Side-chain changes in a minibinder against an archaeal winged-helix domain

The target is an ArnR1-like winged helix-turn-helix domain-containing protein from Archaea.

Target sequence: MTRDRRSKLDLYADILEAIKEKSRKTHIVYKANLNFKRCEDYLQELKDNGLIKVKAHSPLQWDVTEKGKEFLEKYDQLRDLLPR

Starting minibinder: PSEKEIYLNQAKKTLEKAKENLGSEKAKELVEEALKLFRKAVEVSSQETKEKYEHDVDDLFEIFGEHKFTEPEKLENFINNLISFDEEMQ

This is the structural model for those sequences.
């Protein structure tokens, strides 16, 4: 089985769900099954799109914005229309 | 090479050896050794580098302690993330 064939939308959803459980990058990397370099790139992209924001510094911690929560709701609704 | 680089190079070699030992308890022992080397690397680093990475190292220890890694593929994935972290710190 190929390892990381997730679409960008699937990756965003996984990262957003990971942030809801753990706010620090190292835990997010592990929970979303990424590496540090890719995770940093995606976190910056999500921040630039307004889906996450910085919750704290030292250590850097992330939080999901209201827009990010809306993304997850719509993502889940779309997935519910297409049974696995 | 700096003292930090010496520890990070040792950790990377140790992690590559852990990958060669997947499926045995030696792999987990080597991963723990690599995590200790990460901590040493941070300890001998500048204050700026300590502040940047010390929490990441603590988090990696926490993740390692929380999971059993009974499946070799899961431990391999963790090892690959540690190698990526090593390269980021270099």
């Amino acid at each position: 089985m190929t390892r990381d064939r997730r679409s960008k939308l699937d990756l965003y959803a996984d990262i957003l769900e990971a942030i809801k459980e753990k706010s620090r990058k190292t835990h997010i990397v592990y929970k979303a099954n990424l590496n540090f370099k890719r995770c940093e790139d995606y976190l910056q992209e999500l921040k630039d799109n307004g889906l996450i924001k910085v919750k704290a510094h030292s250590p850097l911690q992330w939080d999901v914005t209201e827009k990010g929560k809306e993304f997850l709701e719509k993502y889940d609704q779309l997935r519910d229309l297409l049974p696995r | 090479p700096s003292e930090k680089e010496i520890y990070l190079n040792q950790a990377k070699k140790t992690l590559e050896k852990a990958k060669e030992n997947l499926g045995s308890e030696k792999a987990k022992e080597l991963v723990e050794e690599a995590l200790k080397l990460f901590r040493k690397a941070v300890e001998v680093s500048s204050q700026e580098t300590k502040e940047k990475y010390e929490h990441d190292v603590d988090d990696l220890f926490e993740i390692f302690g929380e999971h059993k890694f009974t499946e070799p593929e899961k431990l391999e994935n963790f090892i690959n993330n540690l190698i990526s972290f090593d390269e980021e710190m270099q």

Every structure and every shift in binding described here is a model's prediction, not a measurement.

The first mutant combines D56N and E88K, and the model finds it less likely to bind than the starting design. Binder D56, on helix 3, originally hydrogen-bonds to target T26, while E88, on helix 4, forms a salt bridge with target K25. The mutant has no reliable pose, but a lysine facing a lysine is a plausible source of repulsion. The starting design remains the incumbent, the best so far and the basis for the next mutant.

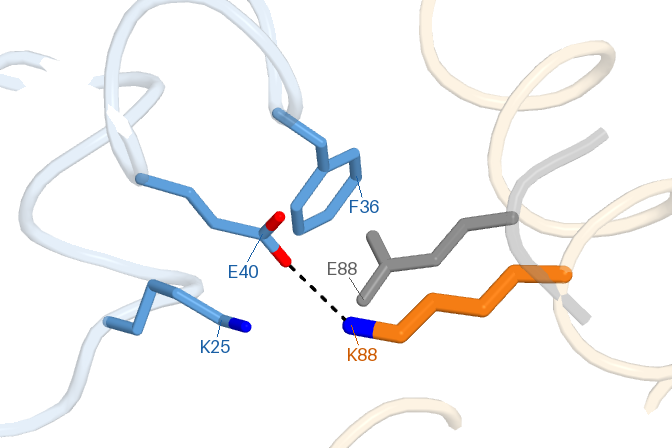
E88K beside target K25, F36 and E40, with the old side chain gray, the new one orange and target residues blue. Throughout, dashed lines are the polar contacts of just the one model drawn; some don't hold up in repeat predictions, and the text doesn't count them.

With S46D and N81Q, binding becomes far more likely by the model. Loop position 46 makes no steady target contact in either form. On helix 4, N81 hydrogen-bonds to the backbone of target L34. Glutamine, one carbon longer, keeps that bond, adds one to the backbone of target V29 and packs against that residue, although binder N77 loses its bond to target N33. The extra reach probably explains the gain, and both changes enter the incumbent.

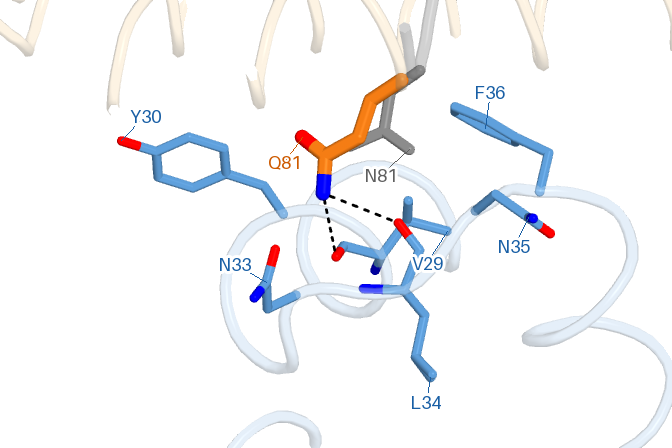
N81Q with target V29, Y30, N33, L34, N35 and F36.

L75D with S84E lowers the predicted chance of binding. Both lie on helix 4. Position 75 stays clear of the target, and E84, like the serine, packs against target N35 and bonds to the backbone of target F36. At target Y30, binder H67 gains a hydrogen bond while binder F69 loses contact. Replacing a leucine with a charge may disturb the binder's own packing.

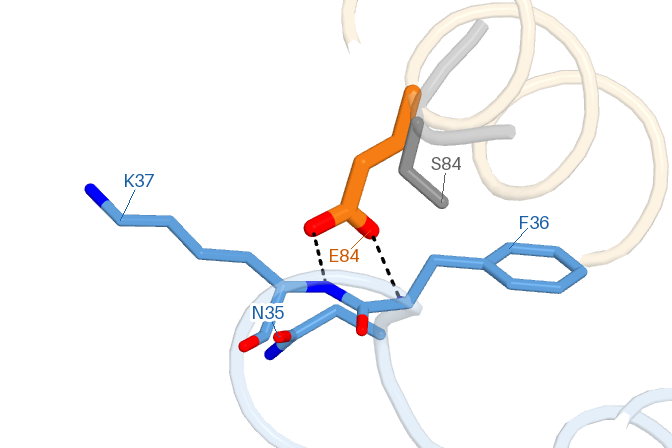
S84E with target N35, F36 and K37.

F69L and Q81N give a mutant that the model considers much less likely to bind. In the incumbent, loop residue F69 rests against target Y30, and Q81 reaches the backbone of target V29 and L34. The mutant cannot be placed with confidence. Returning to asparagine presumably sacrifices that reach, and leucine may cover the tyrosine less well.

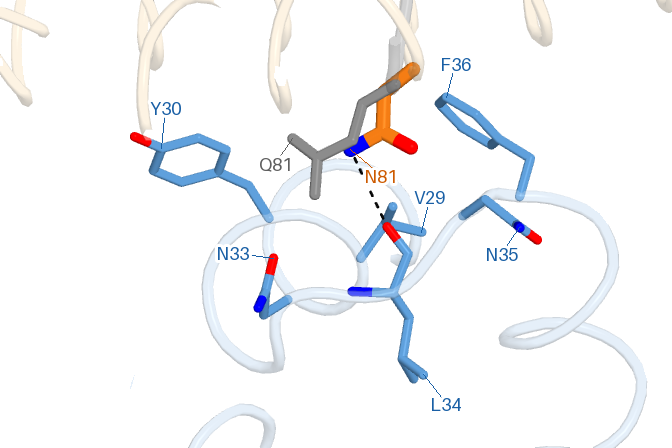
Q81N with target V29, Y30, N33, L34, N35 and F36.

Next come D56K and L60Q, and the modelled likelihood of binding falls sharply. These helix 3 positions both meet target T26, D56 through a hydrogen bond and L60 through packing. No dependable pose emerges. Lysine brings positive charge toward target R24 and K25, and glutamine makes a hydrophobic contact polar, so either could be responsible.

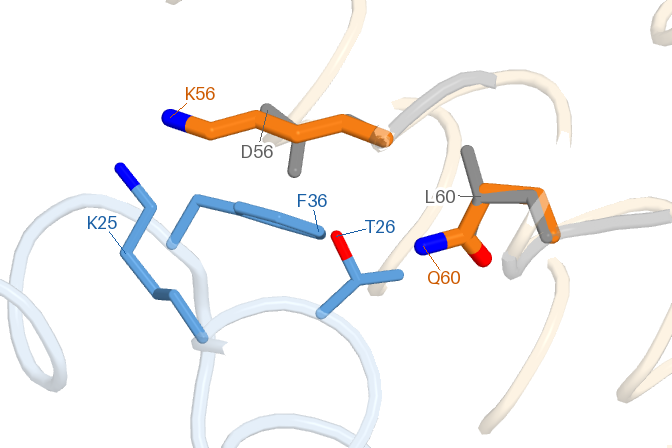
L60Q and D56K, laid onto the incumbent's pose, with target K25, T26 and F36.

The mutant with E62R and F85Y is less likely to bind, by the model. On helix 3, E62 only grazes target K22 and H27, whereas arginine puts a like charge close to that lysine, which is probably unfavorable. On helix 4, Y85 packs against target F36 as the phenylalanine does. Binder D59 and I63 also lose their packing with target H27, and the hydrogen bond to target T26 passes from D56 to D59.

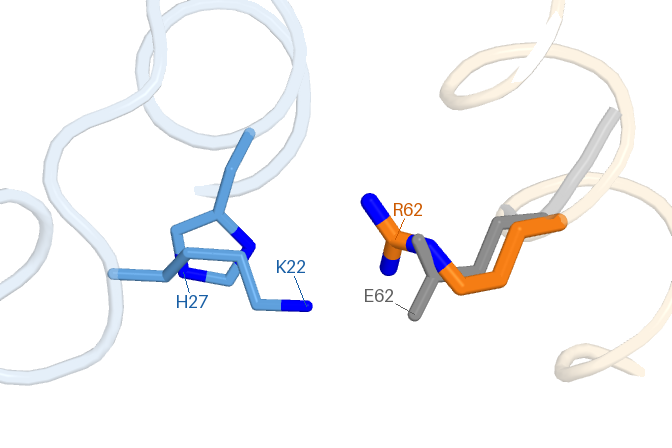
E62R with target K22 and H27.

Pairing D56H with F78L makes predicted binding far less likely. H56 preserves the aspartate's hydrogen bond to target T26 and adds packing against target K25. On helix 4, L78 touches target Y30, as F78 does. The contacts therefore do not explain the drop, though the mutant gives up both a negative charge near basic residues and an aromatic ring.

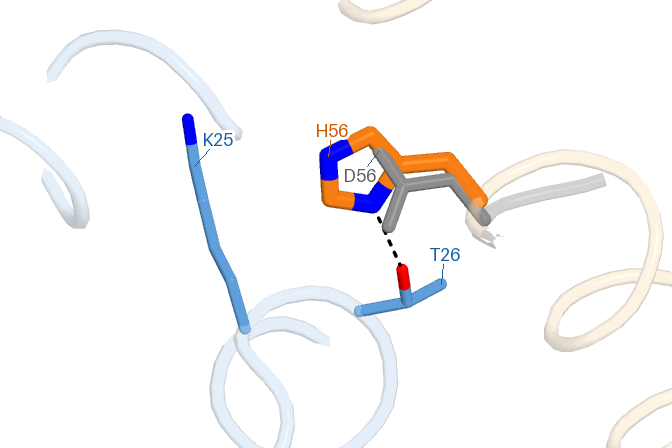
D56H with target K25 and T26.

E62R returns alongside Q81E, and the model rates binding as much less likely. There is no trustworthy pose, but arginine could again crowd the charge of target K22. Glutamate has the length of Q81 yet lacks its amide NH2, so it cannot donate hydrogen bonds to backbone carbonyls. That may cost it the hold on target V29 and L34.

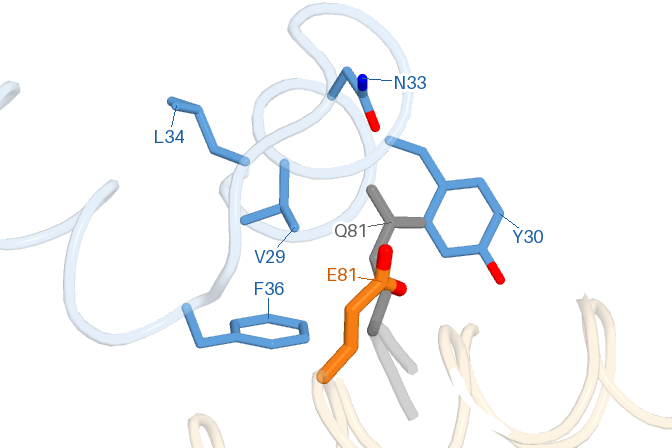
Q81E with target V29, Y30, N33, L34 and F36.

For L60P with F69T, the computed prospect of binding drops steeply. L60 normally packs against target T26 and F69 against target Y30, and the mutant's placement is uncertain. Proline lacks the backbone NH that a helix needs and may distort helix 3, while threonine is probably too short to stand in for a ring.

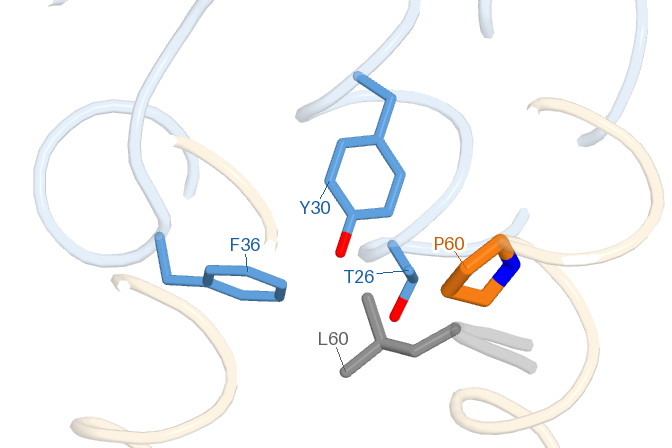
L60P with target T26, Y30 and F36.

Q81Y and S84W together leave the binder far less likely to bind in the model. In the incumbent, both positions lie close enough to hydrogen-bond to the target backbone, Q81 at V29 and L34, and S84 at F36. The model settles on no convincing arrangement for the mutant. Two bulky rings may simply not fit where helix 4 approaches so closely.

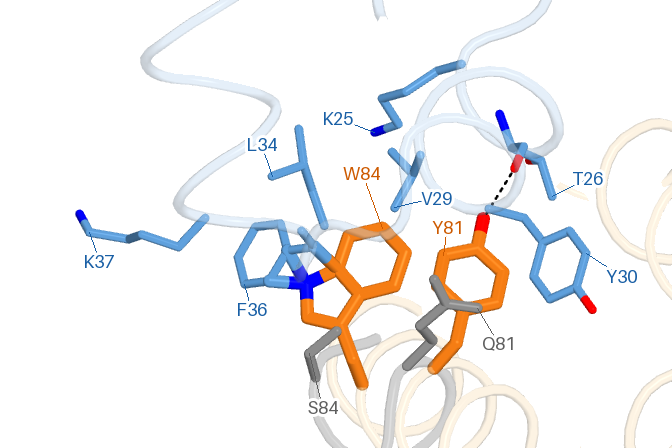
Q81Y and S84W with target K25, T26, V29, Y30, L34, F36 and K37.

Combining D59L with F69L greatly reduces the predicted chance of binding. On helix 3, leucine retains the packing of D59 against target T26 and H27 but cannot form its salt bridge with target R24, which binder D56 takes up instead. L69 scarcely reaches target Y30. Binder H55 also parts from target P59, and binder I63 from target H27, suggesting a general loosening along helix 3.

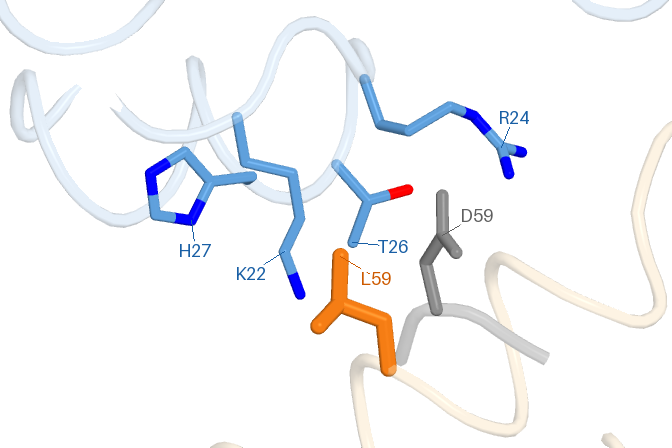
D59L with target K22, R24, T26 and H27.

When F69L accompanies F78N, the model judges binding less likely. Both phenylalanines pack against target Y30, and neither replacement holds a steady contact. Binder H67 leaves that tyrosine too, and binder D59 and I63 leave target H27. However, binder F64 now meets Y30, and binder H55 and N77 gain hydrogen bonds to target R24 and N33, respectively. This rearrangement may cushion the loss of both rings.

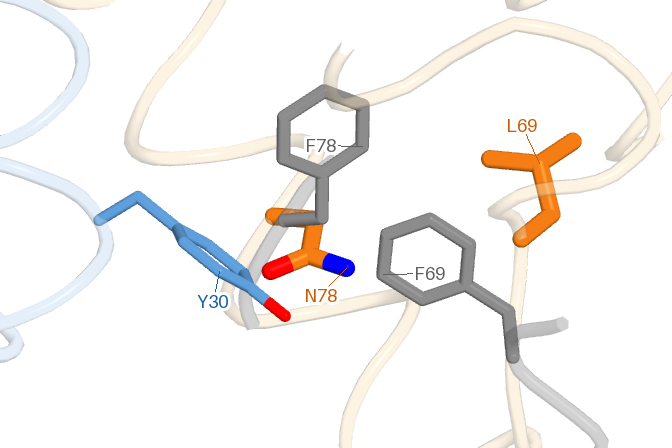
F78N and F69L with target Y30.

A mutant carrying F69V and F85L is, by the model, much less likely to bind. Valine only brushes target Y30, where F69 packs against it. L85 still meets target F36, though without the ring-to-ring contact available to phenylalanine. Less hydrophobic surface buried at the two sites is a reasonable explanation.

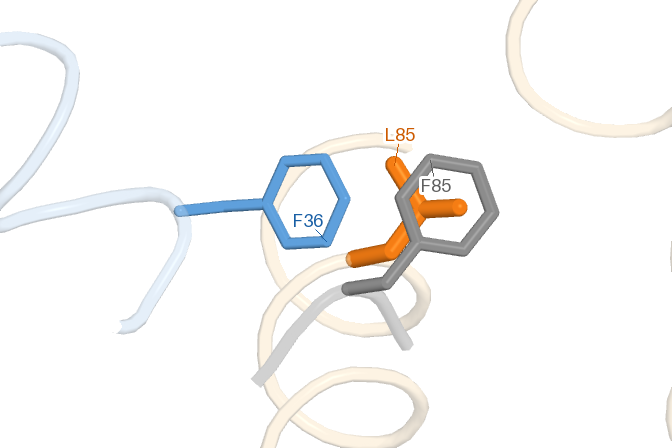
F85L with target F36.

With Q81M and S84E, the modelled odds of binding go down. Methionine trades the glutamine's backbone hydrogen bonds for broader packing against target T26, V29, Y30 and F36. E84 keeps the serine's contacts, adds packing against F36 and bonds to the backbone of target K37. Binder E62 also engages target H27, and binder E66 forms a salt bridge with target K22. These additions apparently do not make up for the lost amide.

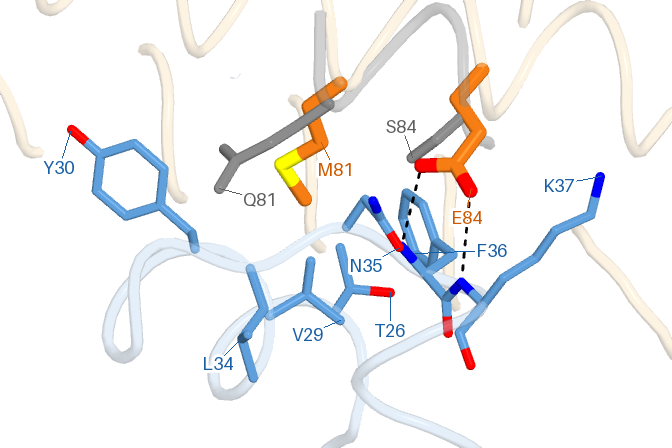
Q81M and S84E with target T26, V29, Y30, L34, N35, F36 and K37.

F78V plus S84N makes binding far less likely according to the model. V78 hardly reaches target Y30, while N84 keeps the serine's contacts and adds a bond to the backbone of target K37. Binder D56, H67 and N77 gain polar contacts with target K25, Y30 and N33, respectively, and D59 slips off target H27. The missing ring at 78 is the likelier cause, although the serine may matter too.

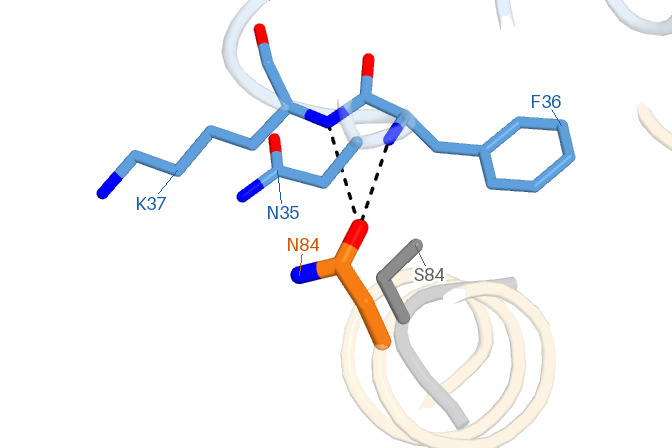
S84N with target N35, F36 and K37.

F69M and F78Y yield a mutant that the model finds more likely to bind. Both new side chains pack against target Y30, as the phenylalanines do. Methionine is long and flexible, which may let it fit where leucine and valine fall short, and tyrosine preserves the ring. Binder H55 gains a backbone hydrogen bond with target R24, while D56 exchanges its bond to target T26 for packing there and a salt bridge with R24. Neither change can be credited alone, and both join the incumbent.

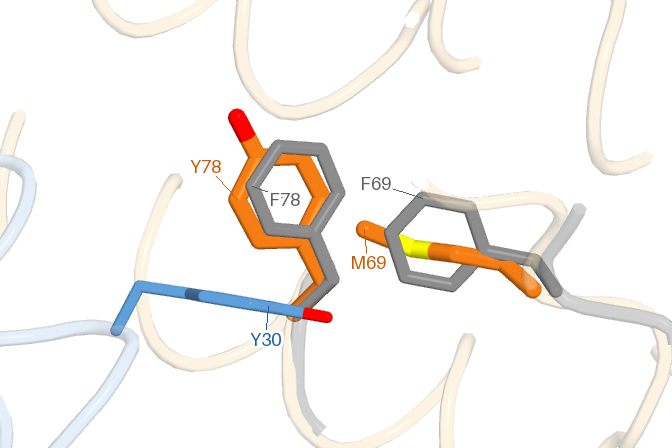
F69M and F78Y with target Y30.

D59S with F85A sharply lowers the predicted likelihood of binding. In the new incumbent, D59 forms a salt bridge with target R24, bonds to target T26 and packs against T26 and H27, while F85 lies against target F36. The mutant has no credible pose. Serine removes the charge and alanine removes the ring, probably weakening the hold of both helices.

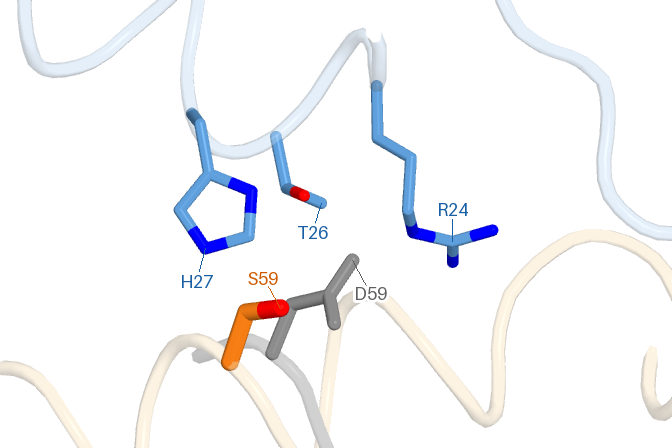
D59S, laid onto the incumbent's pose, with target R24, T26 and H27.

The best design overall carries S46D, F69M, F78Y and N81Q. By the model, it is far more likely to bind than the start, and its interface is confidently predicted.

Final sequence: PSEKEIYLNQAKKTLEKAKENLGSEKAKELVEEALKLFRKAVEVSDQETKEKYEHDVDDLFEIFGEHKMTEPEKLENYINQLISFDEEMQ

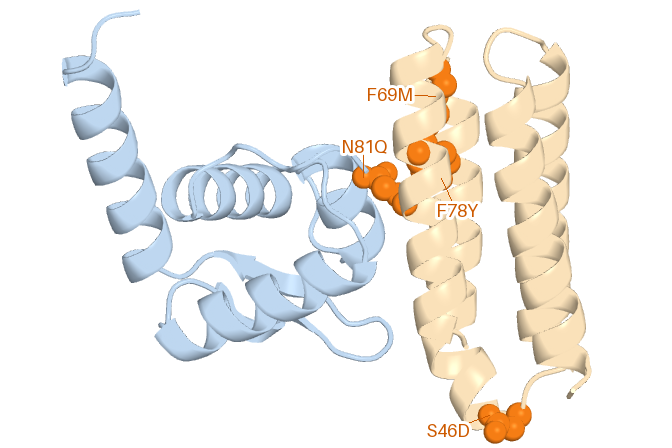
The final complex, with the target pale blue, the binder pale orange and side chains that differ from the start as orange spheres.

Because the changes come in pairs, the preference at any single position is an inference. The predictions favor acidic side chains facing the target's basic ones: binder D56 and D59 toward target R24, and binder E88 toward target K25. Helix 3 also supplies packing, with H55 against target P59, L60 against target T26 and I63 against target H27 and Y30.

Around target Y30, the predictions favor binder H67, a large nonpolar side chain such as methionine or phenylalanine at 69, and an aromatic ring at 78. Along helix 4, they favor glutamine at 81, whose amide reaches the backbone of target V29 and L34, a small serine at 84 beside target N35, and phenylalanine at 85 against target F36.

The modelled results argue against positive charge at binder positions 56, 62 and 88, removing the acid at 59, proline or a polar residue at 60, short side chains at 69, 78 and 85, and bulky rings at 81 and 84. Extra contacts elsewhere do not appear to compensate for losing the glutamine's backbone bonds or the packing around target Y30.